# Shaping a minibinder for a phosphodiesterase GAF domain

Our target was a GAF domain of the human cGMP-specific 3',5'-cyclic phosphodiesterase, an enzyme that breaks down the messenger cGMP.

Target sequence: DVTALCHKIFLHIHGLISADRYSLFLVCEDSSNDKFLISRLFDVAEGSTLEEVSNNCIRLEWNKGIVGHVAALGEPLNIKDAYEDPRFNAEVDQITGYKTQSILCMPIKNHREEVVGVAQAINKKSGNGGTFTEKDEKDFAAYLAFCGIVL

The site combined a strand running from Asn56 to Leu60, neighbouring strands bearing Arg21, Phe42 and Asp43, and a helix that included Val92, Gln94 and Ile95. Against it we had a minibinder of 91 residues.

Starting binder sequence: LIVRQEVPLSRLARREIRGPDAPDLRAIIRRMMERGARLISERDPITGAITFILIIGSLTFSRTFSRAELEAKYADVDDAAEAFLRNLARQ

The predicted pose of the binder on its target:
């Protein structure tokens, strides 16, 4: 069950990396074989059908923003200050009022080195807008390598 | 044949928004309006499903609501659009 697996991955990442927000995206293809990303939503009522849960995902365009770039390039990013990174799109922050500072974003690759998902942690919790450490990178990468095998 | 319509954000901003996050959501909708964001609905007349598409600068977000979900959970299309925006704001 892909939805249940994504939910478990999301919860584990929440416990693994200390950050303000976390996101998990899956790589999908449309009928034209164009790739896109789906953000999983977990507030679906108990008893929802698999189809209902699948249709409740928010789609993001490929190769757009930090997540899209990581998916397309297949390389992790540890960004200390998002507003100084030219790949970061601040428009969502400006609308929501949330200020993104640090970002740790990594691809989830299967054993054939194909990107099947992307995980992201935003705003490392250290009181004053800290940044993600090398330990965070190693812990995140190790767990996500496992996720790529099971996905 | 997909039926595309713009969902005026001003209309959503004037709705009675309920819940503890209502002031935040109303403020976010107002900021979307101020920054020129566009919300599009695409209805599939065969299945009855509606896809909402939010365009913010170069980014596009979408979510599809099945007819069953629309009939079961939401009073009208604007109610579903509000739910879409609320979920996006939480991400």
């Amino acid at each position: 069950d892909v939805t249940a697996l994504c939910h478990k991955i999301f919860l584990h990442i929440h416990g693994l990396i200390s950050a303000d927000r976390y996101s998990l995206f899956l790589v999908c293809e449309d009928s034209s074989n164009d790739k896109f990303l789906i953000s999983r939503l977990f507030d679906v009522a108990e008893g929802s059908t698999l189809e209902e849960v699948s249709n409740n995902c928010i789609r993001l365009e490929w190769n757009k923003g930090i997540v899209g770039h990581v998916a397309a390039l297949g390389e992790p990013l540890n960004i200390k200050d998002a507003y100084e990174d030219p790949r970061f799109n601040a428009e969502v922050d400006q609308i929501t009022g949330y200020k993104t500072q640090s970002i740790l974003c990594m691809p989830i690759k299967n054993h054939r080195e194909e990107v099947v998902g992307v995980a992201q942690a935003i705003n490392k919790k250290s009181g004053n807008g800290g940044t993600f450490t090398e330990k965070d990178e190693k812990d995140f990468a190790a767990y996500l390598a496992f996720c790529g095998i099971v996905l | 044949l997909i039926v595309r319509q713009e969902v005026p954000l001003s209309r959503l901003a004037r709705r009675e928004i309920r819940g503890p996050d209502a002031p935040d959501l109303r403020a976010i909708i107002r900021r979307m309006m101020e920054r020129g964001a566009r919300l599009i609905s695409e209805r599939d007349p065969i299945t009855g499903a509606i896809t909402f598409i939010l365009i913010i600068g170069s980014l596009t977000f979408s979510r599809t609501f099945s007819r069953a979900e629309l009939e079961a959970k939401y009073a009208d299309v604007d109610d579903a659009a509000e739910a879409f925006l609320r979920n996006l704001a939480r991400q």

Each step made one change to the current lead, meaning the best design up to that point. Every structure here, and every gain, loss or tie, was computed rather than measured. At the outset, the binder could not be placed on the target with any confidence.

## The binder's tail and fourth strand

We began with Asn87 to Ser, in the loop forming the binder's tail. It seemed from the prediction that this variant bound less strongly than the starting design. Serine offered a shorter polar side chain, but neither version had a dependable position on the target, so contacts could not explain the loss.

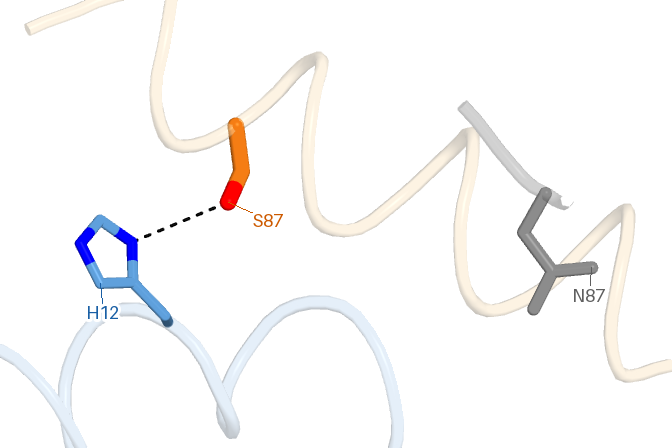
Binder Asn87 to Ser, with the old binder overlaid on the new pose, the old side chain in gray, the new one in orange and target His12 in blue. Only one of the repeated predictions is pictured each time, with dashes for its possible hydrogen bonds; the discussion ignores those that don't recur across predictions.

The binder with Gln91 to Glu, at the tip of the tail, underperformed the current lead in the calculations. The change put a negative charge on a side chain of much the same shape. With the placement still uncertain, we could not say what that charge encountered.

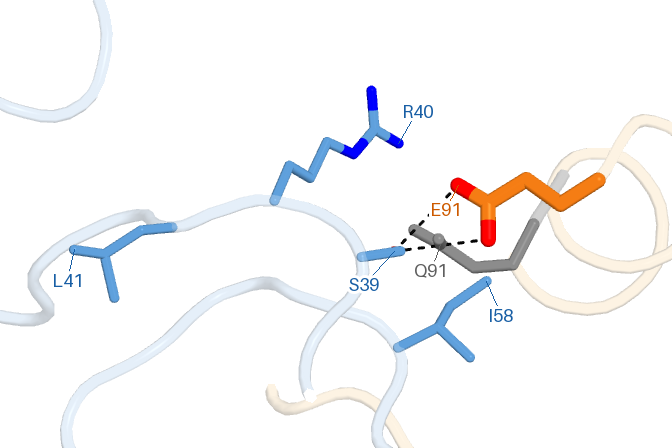
Binder Gln91 to Glu, with target Ser39, Arg40, Leu41 and Ile58.

Thr60 to Tyr, in the binder's fourth strand, produced looser predicted binding than the current lead. A small, branched residue gave way to a large aromatic one, but again there was no trustworthy complex to interpret. The starting design stayed in front.

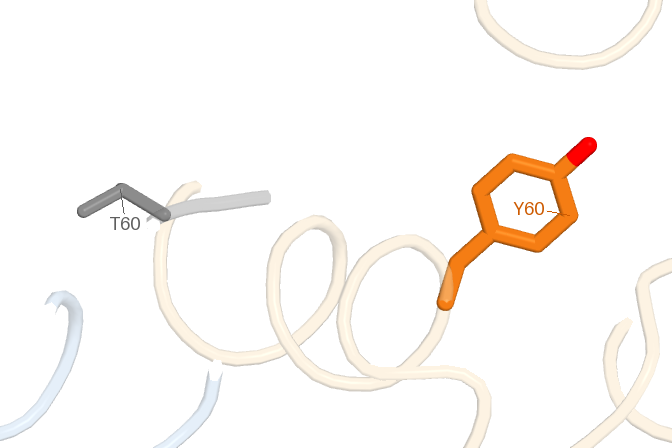
Binder Thr60 to Tyr, with the old binder overlaid on the new pose and no target residue near enough to draw.

Here was the takeaway for Leu59 to Ile, in the same strand: predicted binding improved greatly. The binder now took up a well-defined position, with its Ile59 resting against target Leu60. Isoleucine has the same atoms as leucine, but it branches at the beta carbon, next to the backbone, a shape that generally suits strands. That may have steadied the binder's strand for pairing with the target's. This variant became the current lead.

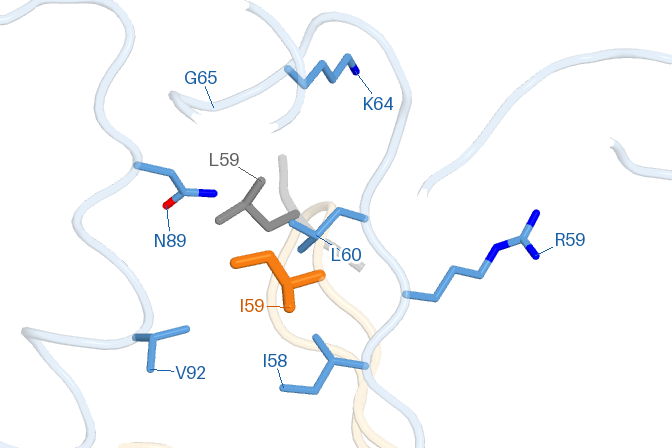
Binder Leu59 to Ile, with target residues including Ile58, Leu60 and Val92.

Next came Ile59 to Trp, and this variant appeared in the models to bind less strongly than the current lead. Where isoleucine had met target Leu60, tryptophan also reached Phe25, Phe42, Ile58 and Val92, and binder Ser58 gained hydrogen bonds nearby. However, binder Arg35 and Ile56 lost their packing against target Gln94 and Glu91, respectively. The large ring plausibly made its new contacts at the expense of the fit along the target helix.

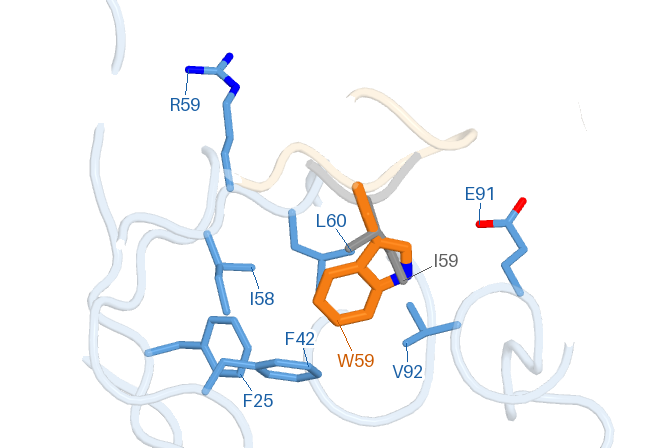
Binder Ile59 to Trp, with target residues including Phe25, Phe42, Ile58, Leu60 and Val92.

## The flanks, at target Asp43 and Ile95

The binder with Asn87 to Glu was predicted to underperform the current lead. This tail asparagine had formed a hydrogen bond with target Asp43, whereas glutamate only grazed target Asn56. An amide can donate a hydrogen bond to aspartate and a charged glutamate cannot, which likely contributed. New hydrogen bonds from binder Ser58 and Ser62 did not make up the difference.

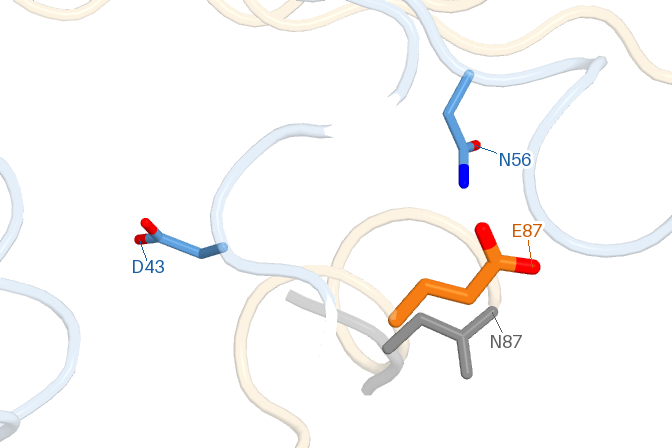
Binder Asn87 to Glu, with target Asp43 and Asn56.

Arg31 to Trp, in the binder's second helix, produced far looser computed binding than the current lead. The arginine had lain against target Ile95 while hydrogen bonding to the backbone of Gln94 and Ile95. With tryptophan, the binder no longer had a reliable placement. Arginine's flexible stem and donor-rich tip suit exposed carbonyls near the end of a helix, and a rigid ring presumably could not do the same job.

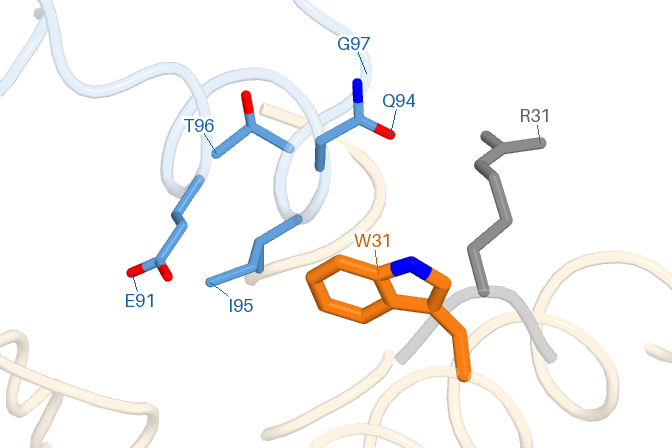
Binder Arg31 to Trp, with target residues including Gln94, Ile95 and Thr96.

## Along the paired strands

The takeaway for Ser62 to Leu, in the binder's fourth strand, was that modelled binding deteriorated. Leucine kept the backbone hydrogen bond with target Cys57 and added side-chain packing against it. Farther along, though, binder Thr64 lost its backbone bond to target Asn55, and binder Ile56 came away from target Glu91. The added bulk may have disturbed the alignment of the two proteins.

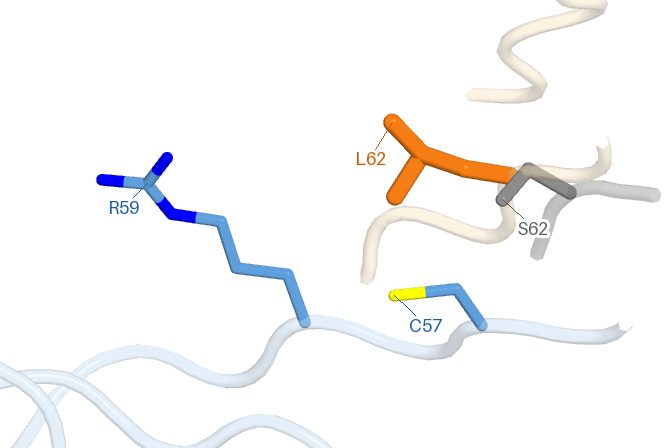
Binder Ser62 to Leu, with target Cys57 and Arg59.

It seemed from the calculations that the Thr64 to Asn variant bound about as strongly as the current lead. Both residues paired with target Asn55 through backbone atoms, which probably explained the tolerance. Elsewhere, binder Arg63 and Gln91 gained hydrogen bonds while Ile56 lost its contact with target Glu91. The change was not carried forward.

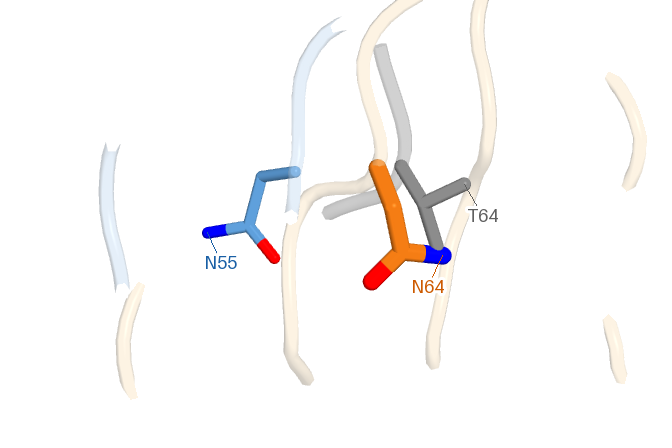
Binder Thr64 to Asn, with target Asn55.

## Polar positions around the site

The binder with Asn87 to Met fell far short of the current lead in predicted binding. Methionine gave up the hydrogen bond to target Asp43 and found no lasting partner. Binder Thr64 and Gln91 also lost their backbone bonds to target Asn55 and Arg21, although new bonds formed to target Asn56. Since methionine is neutral, charge repulsion could not be the common explanation at this position. Serine, glutamate and methionine had all trailed asparagine, suggesting that its short amide mattered in these designs.

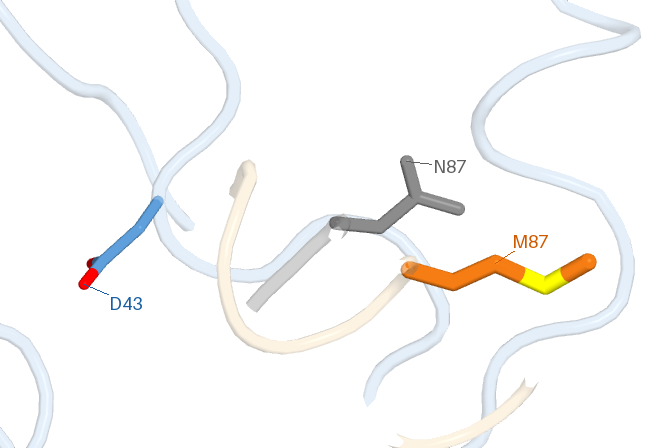
Binder Asn87 to Met, with target Asp43.

Arg35 to Ala, in the binder's second helix, gave much looser modelled binding than the current lead. Arginine had hydrogen bonded to target Gln94 and pressed against both Gln94 and Ile95, while alanine kept only the Ile95 contact. Binder Arg31 also lost its bond to the Gln94 backbone, and Thr64 its pairing with target Asn55. Despite new hydrogen bonds elsewhere, shortening this side chain seemed to undermine the hold on the target helix.

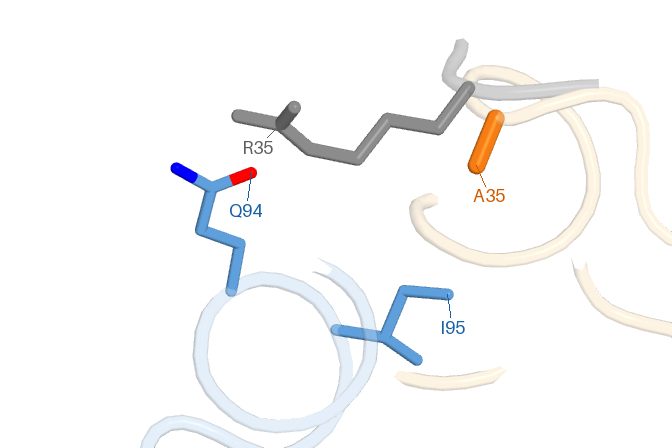
Binder Arg35 to Ala, with target Gln94 and Ile95.

For Ser58 to Tyr, in the loop before the binder's fourth strand, the takeaway was that predicted binding deteriorated sharply. Serine had sat against target Glu61, and with tyrosine no convincing arrangement of the complex emerged. The loop may have lacked room for an aromatic ring, though the uncertain structure could not confirm that.

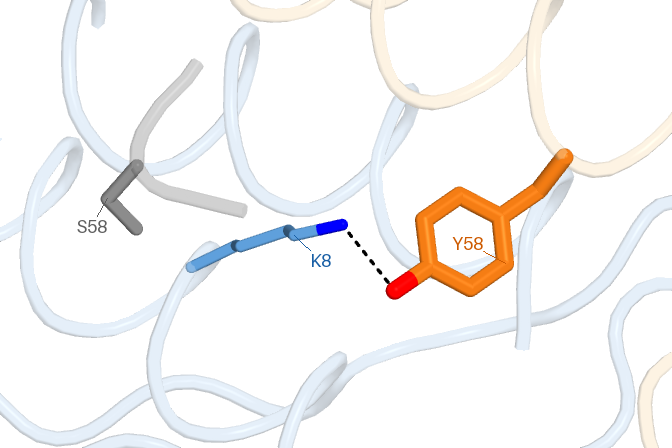
Binder Ser58 to Tyr, with the old binder overlaid on the new pose and target Lys8 drawn.

## Between the target's strand and helix

The Ile59 to Val variant appeared, by computation, to bind more strongly than the current lead. Valine kept the contact with target Leu60 and added one with Val92, while binder Ser58 gained a hydrogen bond to target Asn89. Keeping the beta branch while shedding a carbon may have let this corner settle closer. Of leucine, isoleucine, tryptophan and valine, the smallest fared best, and the Val59 design became the current lead.

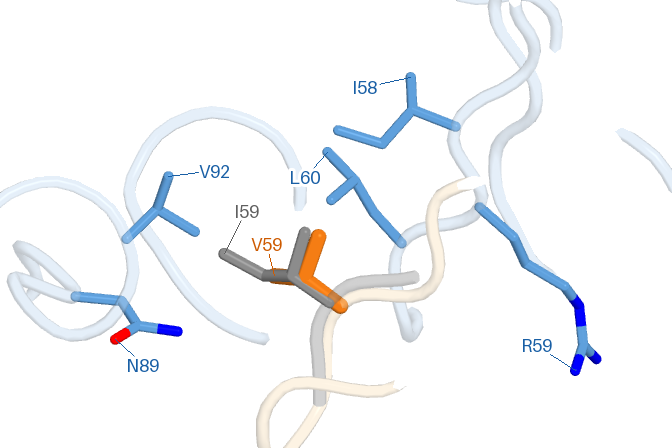
Binder Ile59 to Val, with target residues including Leu60, Asn89 and Val92.

The binder with Arg35 to Val underperformed this new lead by a wide predicted margin. Arginine had still been engaging target Gln94 and Ile95, but with valine the binder's position became uncertain. Valine is a poor helix former, yet helix-friendly alanine had also cost a great deal. The likelier shared cause was the loss of arginine's reach and hydrogen bonding.

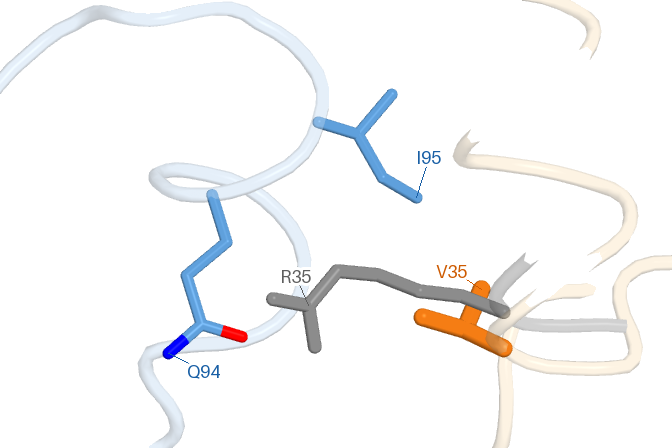
Binder Arg35 to Val, with target Gln94 and Ile95.

## Around target Asn56 and Thr96

Arg63 to Asn, in the binder's fourth strand, produced looser computed binding than the current lead. Asparagine preserved the packing against target Asn55 and even added a hydrogen bond to Asn56, while binder Ile28 lost touch with target Thr96. These contacts did not clearly account for the decline.

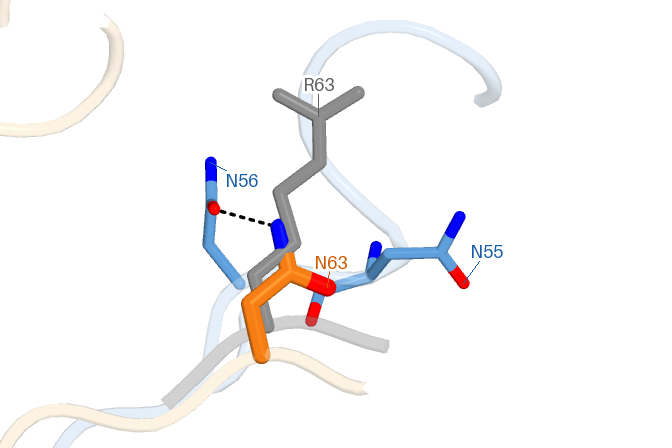
Binder Arg63 to Asn, with target Asn55 and Asn56.

Here was the takeaway for Ala89 to Pro, in the binder's tail: predicted binding improved. Alanine had made no consistent contact, whereas proline nestled against target Phe42, Asn56 and Ile58. Its ring probably helped by covering this largely hydrophobic patch and stiffening the loop. There were apparent costs, since binder Arg90 now lay against the similarly charged target Arg21, and the backbone of binder Gln91 lost its bond to that residue. Even so, the design with Val59 and Pro89 became the current lead.

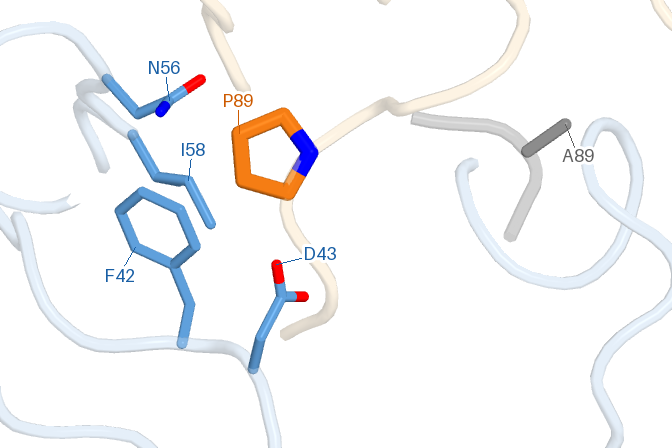
Binder Ala89 to Pro, with the old binder overlaid on the new pose and target Phe42, Asp43, Asn56 and Ile58 drawn.

With Asp24 to Arg, in the binder's second helix, the prediction suggested that the variant probably bound less strongly than the current lead. Aspartate had no persistent target partner, and arginine merely brushed target Thr96. Binder Ser58 traded its bond to target Asn89 for a backbone bond to Glu61, and binder Ile56 and Leu88 gained some packing. That mixed picture gave no clear explanation, and Asp24 was retained.

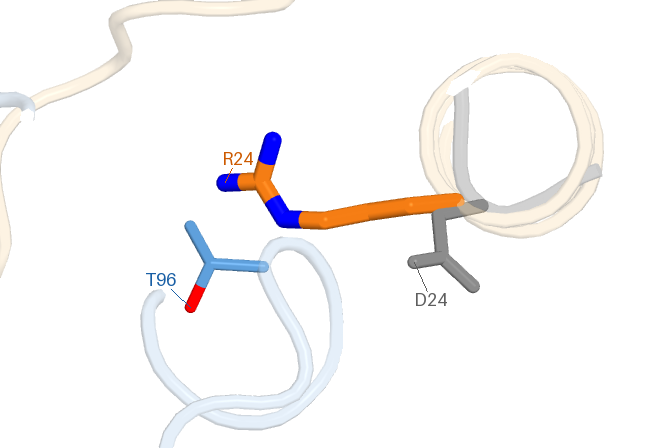
Binder Asp24 to Arg, with target Thr96.

## The interface as a whole

The best design overall differed from the start by Leu59 to Val and Ala89 to Pro. It ranked far above the starting design in predicted binding, and its interface was modelled with confidence.

Final binder sequence: LIVRQEVPLSRLARREIRGPDAPDLRAIIRRMMERGARLISERDPITGAITFILIIGSVTFSRTFSRAELEAKYADVDDAAEAFLRNLPRQ

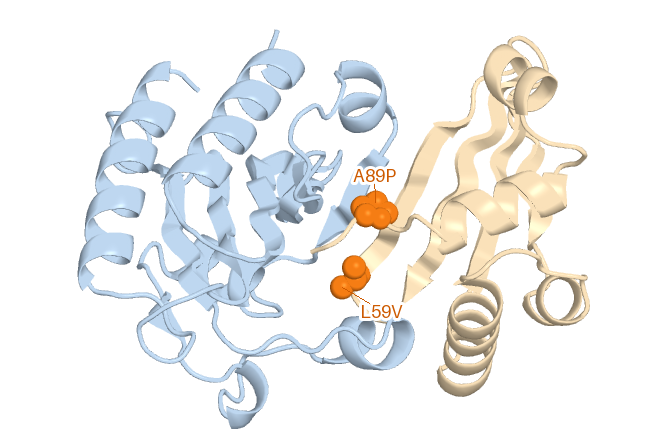
The final complex, with the target in pale blue, the binder in pale orange and the changed side chains, Val59 and Pro89, as orange spheres.

So what did this target want from a binder? At the centre, the predictions favored a strand paired backbone to backbone, with binder Thr60, Ser62 and Thr64 meeting target Arg59, Cys57 and Asn55. They favored a compact, beta-branched hydrophobic residue at binder position 59, against target Leu60 and Val92. Binder Met32, Ile56 and Phe61 supplied further packing, though they were never varied.

On one flank, the predictions favored arginines at binder positions 31 and 35, long enough to lie along target Ile95 and hydrogen bond around Gln94. On the other, they favored proline at binder position 89, against target Phe42 and Ile58. Binder Arg63, Asn87 and Gln91 also outranked the replacements tried, although Asn87 was no longer among the final design's steady contacts.

The changes to avoid, on these predictions, were replacing either arginine facing the target helix, adding bulk at binder positions 58, 59, 60 or 62, and putting an acid at 87 or 91. Extra contacts at one spot were no guarantee of a gain, particularly when the strand pairing or the hold on the helix slipped in exchange.